# Reading a nanobody interface on an MmcB-related protein

The nanobody studied here covers a patch of strand, loop and neighbouring helix on the DNA repair protein MmcB-related protein from Alphaproteobacteria, or possibly one domain of it. This surface offers greasy side chains, charged groups and exposed backbone. The structures and binding effects below are a model's presumably sensible estimates, and none has been measured.

Target sequence: MEQSRNIVTEEVSRGVCRLLVNMGLAVLSEFKLGNGRRMDVMGLDPKGRFTGVEIKSGAADFKADGKWPEYLPYCDAFYFAVRADFPRELLPEGCGIIVADVWDGAILRPAPPSSHAASLNGSRRRAQTIAFARAAAMRLSDP

Starting nanobody: EVQLVESGGGLVQAGGSLRLSCVASGITFSNGNMAWYRQPPGNERDWVATINRRFTGYADSVKGRFTVSRDNAKNTLYLQMNSLEPEDTATYYCWDIFRRIWGQGTLVTVSS

Backbone model:
Amino acid sequence: MEQSRNIVTEEVSRGVCRLLVNMGLAVLSEFKLGNGRRMDVMGLDPKGRFTGVEIKSGAADFKADGKWPEYLPYCDAFYFAVRADFPRELLPEGCGIIVADVWDGAILRPAPPSSHAASLNGSRRRAQTIAFARAAAMRLSDP
Amino acid sequence: EVQLVESGGGLVQAGGSLRLSCVASGITFSNGNMAWYRQPPGNERDWVATINRRFTGYADSVKGRFTVSRDNAKNTLYLQMNSLEPEDTATYYCWDIFRRIWGQGTLVTVSS
Repeated sequence: MEQSRNIVTEEVSRGVCRLLVNMGLAVLSEFKLGNGRRMDVMGLDPKGRFTGVEIKSGAADFKADGKWPEYLPYCDAFYFAVRADFPRELLPEGCGIIVADVWDGAILRPAPPSSHAASLNGSRRRAQTIAFARAAAMRLSDP
Repeated sequence: EVQLVESGGGLVQAGGSLRLSCVASGITFSNGNMAWYRQPPGNERDWVATINRRFTGYADSVKGRFTVSRDNAKNTLYLQMNSLEPEDTATYYCWDIFRRIWGQGTLVTVSS
């Protein structure tokens, strides 16, 4: 059960990363936020805007996770990413939806214009941009 | 340069049908992440439908009534709109997701 969830998450992650890279974003998986939580995929565009993506492998995975709103203050755009067979009616109205598999991804519902713009203010944005750069550099320098 | 041009809008009575087209020039639809949006008068653009090589998706408000499709040989994206309601009145735009390019829009007016 847990291994099947990990495989689904890895496959969706590959499709999400491919989608975001094709949109011109740099991406990191498993990115640690300032509140200590980890985003499954975080994208950074050339203008310093962050796109956060949480992957849900199934209905049970979504229902068990009550903490996803804690990611919203760290994103300019926020998406759930799921496989095509996920029951999308379970996902909240106030988020974007990506459908992905190991081969590709698509934005099915764009992230709404963020009422969370105040949440990623200048100082948090600067700190997160530095954290993103440091995480990327450390991964490149560590075998 | 790269352009997307919508057509097929017009005035139609409730219950009627329209087919919108979006023709791309200067590009080919690569991985095919294209979308339709609509902007009702005085409101923001709302997502309507998305299509790529493997998936289609629809907003709940149009599911079952609208069908998105594409013809790669003609570089054209389509939106078949059936059972139109006055709430479908909007300017309809196509959007290339990867290139972040909007079309000019085509107006659809549904009279009651």

Residues are numbered sequentially along each chain, not by an antibody scheme. Each round starts from the best design so far, and every replacement is in the binder.

## Round 1: F55→Y

We first examine F55→Y in CDR2, where phenylalanine rests against target A84, V99, D101 and A106. Predicted binding is essentially unaffected, so F55 stays. Tyrosine keeps V99 and A106 but leaves the others. Elsewhere, hydrogen bonds to the target backbone are both lost and gained, and binder R100 pairs with target D45, so the changes may cancel.

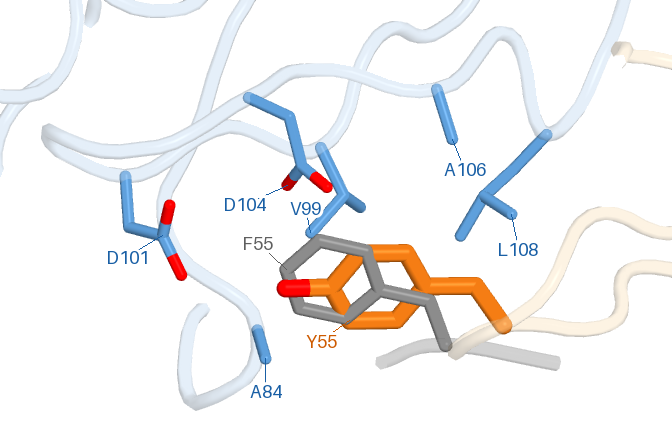
F55→Y, with the old side chain gray, the new one orange, and target residues including V99 and A106 blue. Only one of the repeated predictions is pictured each time, with dashes for its possible hydrogen bonds; a bond that most other predictions lack is treated as absent in the text.

## Round 2: N52→L

N52 in CDR2 only grazes target D104, G105 and A106. The binder bearing N52→L is predicted to engage the target less tightly than the best design so far. No reliable pose emerges. Perhaps a greasy side chain sits poorly beside this polar stretch.

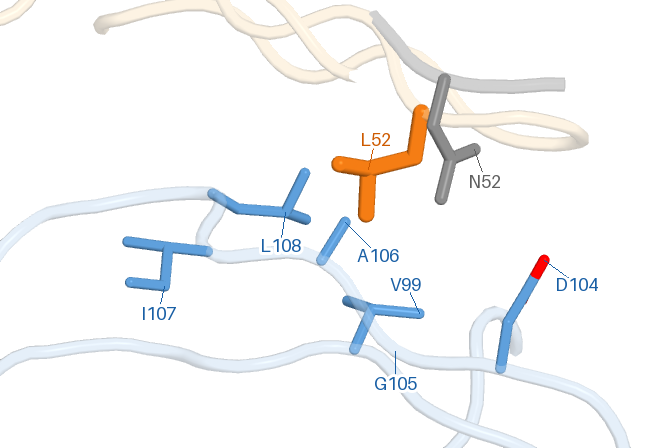
N52→L laid onto the earlier pose, near target D104, G105 and A106.

## Round 3: T50→R

T50 in CDR2 hydrogen-bonds to the backbone of target I107 and leans on L108. After T50→R, the modelled interface is plausibly less stable. The binder cannot be placed with confidence, and long, charged arginine may simply not fit where threonine lies close to the strand.

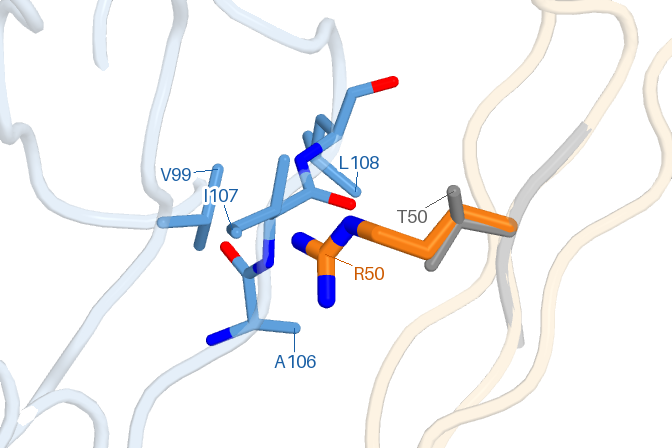
T50→R laid onto the earlier pose, beside target I107 and L108.

## Round 4: R54→I

Next comes R54→I in CDR2, where arginine forms a salt bridge with target D101 and touches W103. Predicted binding is diminished, and the starting design remains the best. The pose is uncertain, but isoleucine cannot pair with a carboxylate, which is a likely cost.

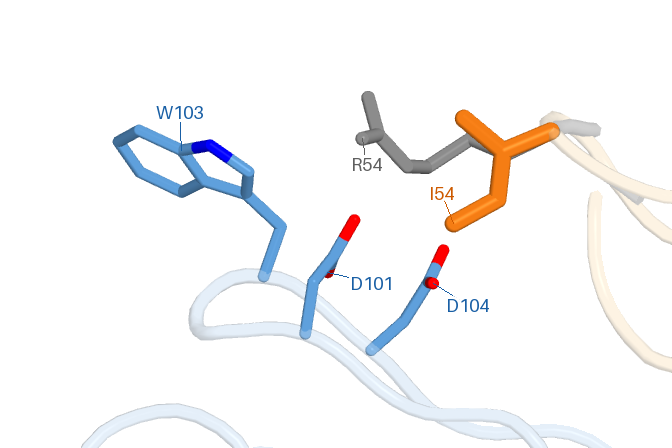
R54→I laid onto the earlier pose, with target D101, W103 and D104.

## Round 5: N33→Q

N33 in CDR1 lies against target A106. With N33→Q, the binder is expected to hold the target more tightly, and this becomes the best design so far. Glutamine keeps A106 and hydrogen-bonds to the backbone of target G105 and I107. Its extra methylene probably brings the amide within reach of the strand.

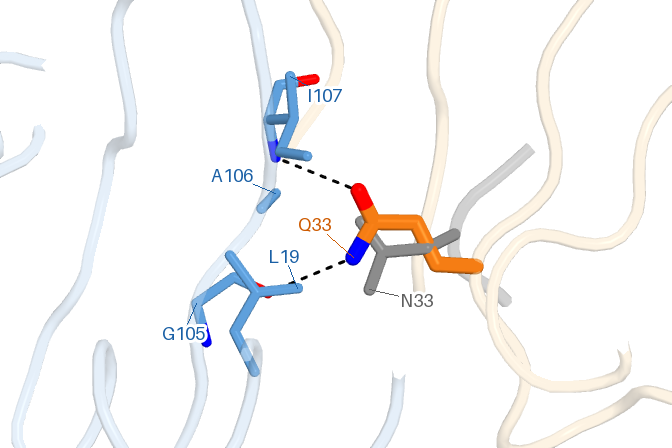
N33→Q beside target G105, A106 and I107.

## Round 6: F98→I

F98 in CDR3 contacts the target helix at L19 and N22. The computed interface after F98→I is plausibly more stable, and the replacement is carried forward.

Isoleucine meets target N22 and M23, suggesting that a compact aliphatic group suits this surface. The cause may be distributed, though. Binder R100 gains a salt bridge with target D45, while binder W47, T50 and I97 give up some contacts.

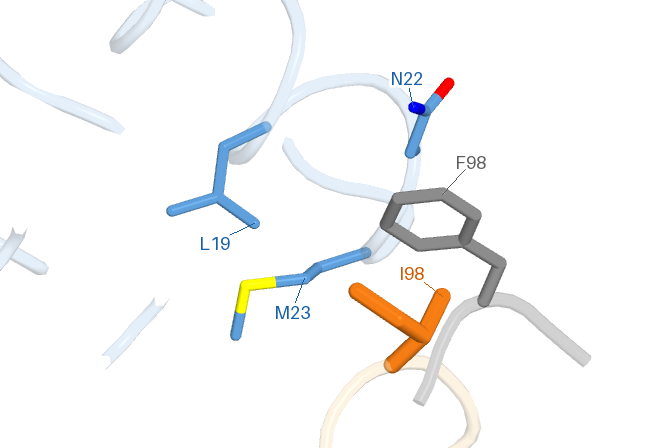
F98→I with target L19, N22 and M23.

## Round 7: F55→L

Here we examine F55→L, with the ring now lying across target V99, A106, I107 and L108. Predicted binding is about unchanged, and F55 is retained. Leucine touches only V99, so the ring's wider coverage apparently adds little.

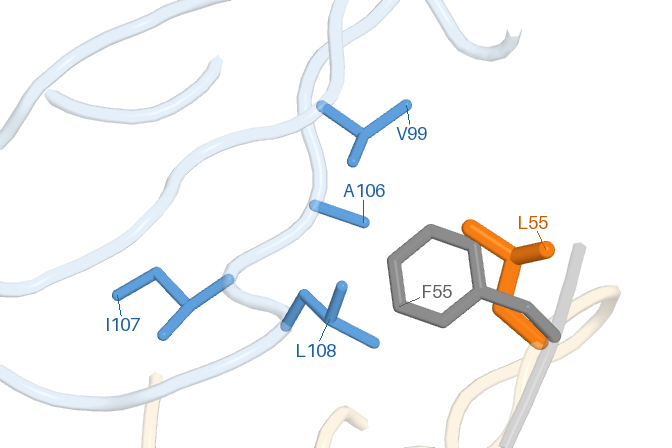
F55→L among target V99, A106, I107 and L108.

## Round 8: G57→R

G57 in CDR2 makes only glancing contact with target L108. The binder bearing G57→R is predicted to bind far less tightly than the best design so far. The model finds no dependable arrangement. Arginine may bring too much bulk and charge to a space that held no side chain.

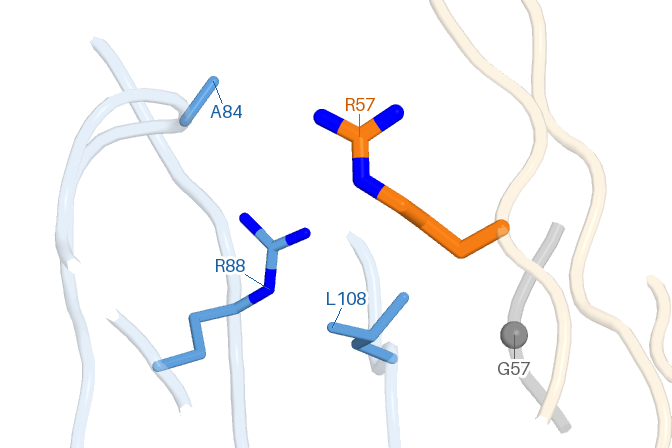
G57→R with target A84, R88 and L108.

## Round 9: G57→L

G57→L replaces the same glycine at the edge of target L108. The modelled interface is plausibly less stable, so glycine stays.

Leucine does contact target V99 and L108, but the binder shifts. Its W47 trades target R109 and P110 for L108, and its R54 loses a salt bridge with target D104. Despite a new hydrogen bond from binder Y37 to the target backbone, making room for leucine seems to cost more than it returns.

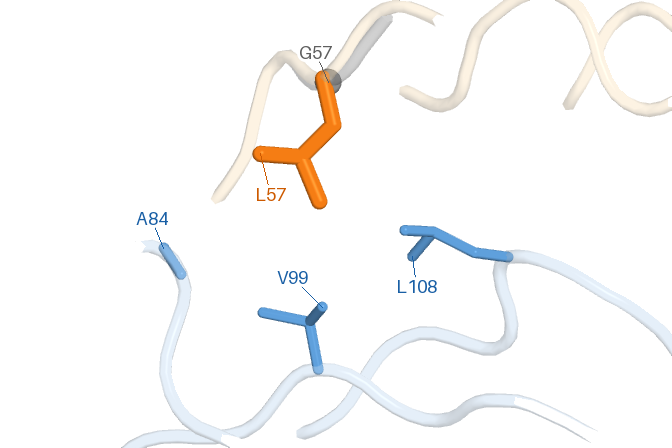
G57→L near target V99 and L108, with the old binder laid onto the new pose.

## Round 10: G57→N/R100→N

This round examines G57→N/R100→N. G57 skims target L108, while R100 in CDR3 pairs with target D45 but also sits near the like-charged R49. Predicted binding is enhanced, and both replacements are kept.

N57 nestles against L108 and hydrogen-bonds to its backbone. N100 gives up the salt bridge and just brushes R49, and binder W95 picks up target P110. A well-placed amide, relief of repulsion, or both could be responsible.

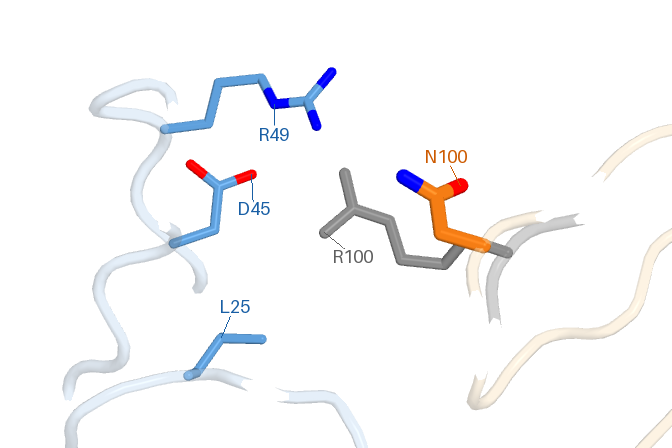
R100→N with target L25, D45 and R49.

## Round 11: T50→N/R54→L

T50 now hydrogen-bonds to the backbone of target L108, and R54 forms salt bridges with target D101 and D104. The binder bearing T50→N/R54→L is expected to engage far less tightly, and no trustworthy pose results. Losing the positive charge echoes round 4, but either replacement could contribute.

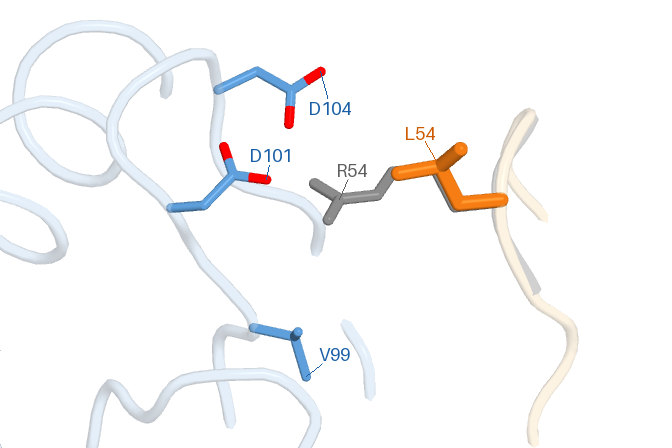
R54→L laid onto the earlier pose, with target V99, D101 and D104.

## Round 12: T50→S/F55→Y

T50 again starts with its hydrogen bond to target L108, and F55 spans target V99, A106, I107 and L108. After T50→S/F55→Y, the computed interface is plausibly much less stable, and the round 10 design stands.

Serine keeps the hydrogen bond, and tyrosine contacts target A84, V99 and L108. These contacts do not explain so large a drop. Threonine's methyl group may matter, but T50→S is not tested alone.

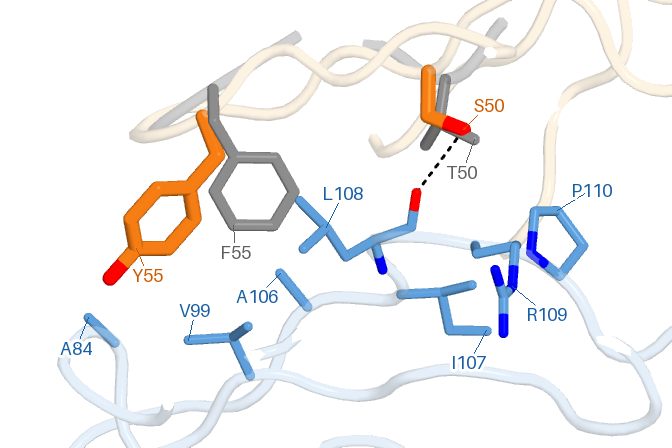
T50→S/F55→Y with target residues including A84, V99 and L108.

## Round 13: R54→K/F55→Y

Now consider R54→K/F55→Y, starting from arginine paired with target D101 and D104 and phenylalanine spread over the target strand. Predicted binding is enhanced, giving a new best design so far.

Lysine preserves the salt bridges, tyrosine covers target V99, A106 and L108, and binder T50 now rests against L108. The pair may let CDR2 seat more comfortably. F55→Y was neutral in round 1, but on a different background, so neither replacement can take sole credit.

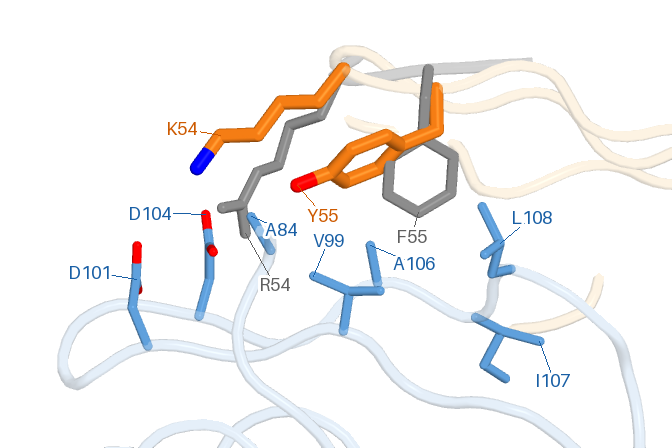
R54→K/F55→Y with target residues including V99, D101, D104 and L108.

## Round 14: R53→K

R53 in CDR2 has no persistent contact with the target. The binder bearing R53→K is predicted to bind about as tightly as the best design so far, which keeps its arginine. Lysine finds no steady partner either, consistent with a position outside the working interface.

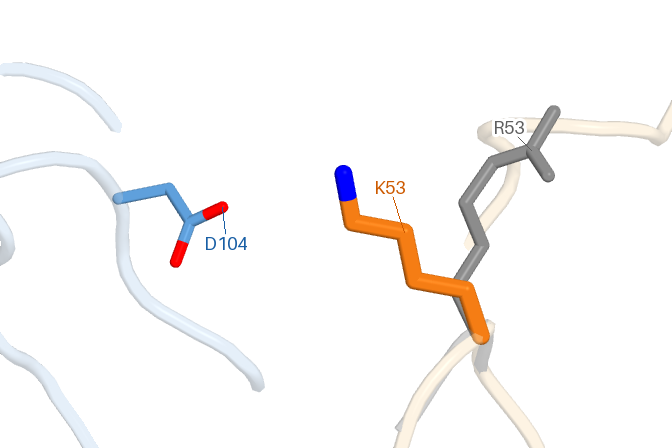
R53→K with target D104.

## Round 15: I98→H

I98 in CDR3 sits against target N22 and M23. After I98→H, the modelled interface is plausibly far less stable, and the replacement is dropped. The pose is unresolved. A polar ring may suit this helix face less well than hydrophobic isoleucine or phenylalanine.

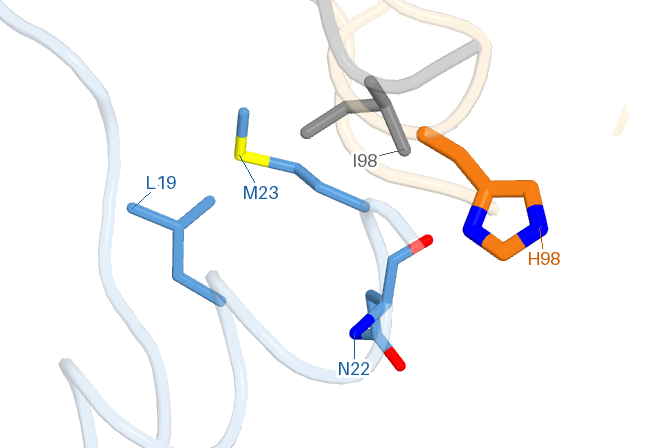
I98→H laid onto the earlier pose, with target L19, N22 and M23.

## What this target wants

The best design overall comes from round 13 and carries N33→Q/R54→K/F55→Y/G57→N/F98→I/R100→N. It has a confidently modelled interface and is predicted to bind far better than the start.

Final nanobody: EVQLVESGGGLVQAGGSLRLSCVASGITFSNGQMAWYRQPPGNERDWVATINRKYTNYADSVKGRFTVSRDNAKNTLYLQMNSLEPEDTATYYCWDIIRNIWGQGTLVTVSS

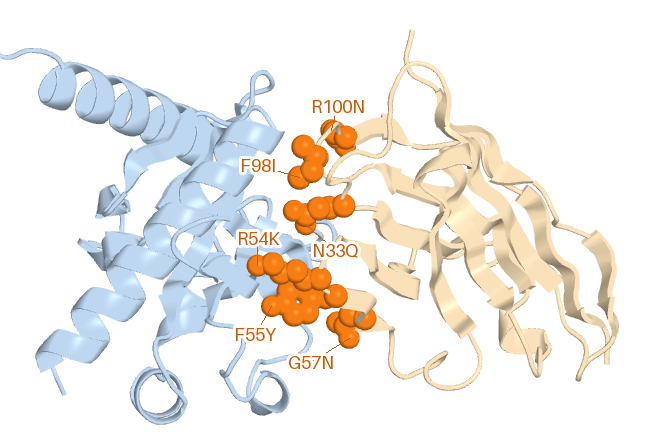
The final complex, with the target pale blue, the binder pale orange, and side chains that differ from the start as orange spheres.

The predictions favor a binder that reads the backbone of the target strand from G105 to L108, using glutamine at binder position 33 and asparagine at 57. They also favor a positive charge at binder 54 facing target D101 and D104, and a compact hydrophobe at binder 98 against target N22 and M23.

Binder 55 accepts phenylalanine, tyrosine or leucine over target V99, while binder 50 is safest as threonine. Binder 100 can do without its charge, at least alongside N57. Binder Y37, W47 and W95 around target P110, and I97 on target I107, complete the interface but are never varied.

The predictions argue against arginine at binder 50, arginine or leucine at 57, greasy side chains at 52 or 54, and histidine at 98. Binder D60 remains close to the like-charged target E93, a possible repulsion that is still untested.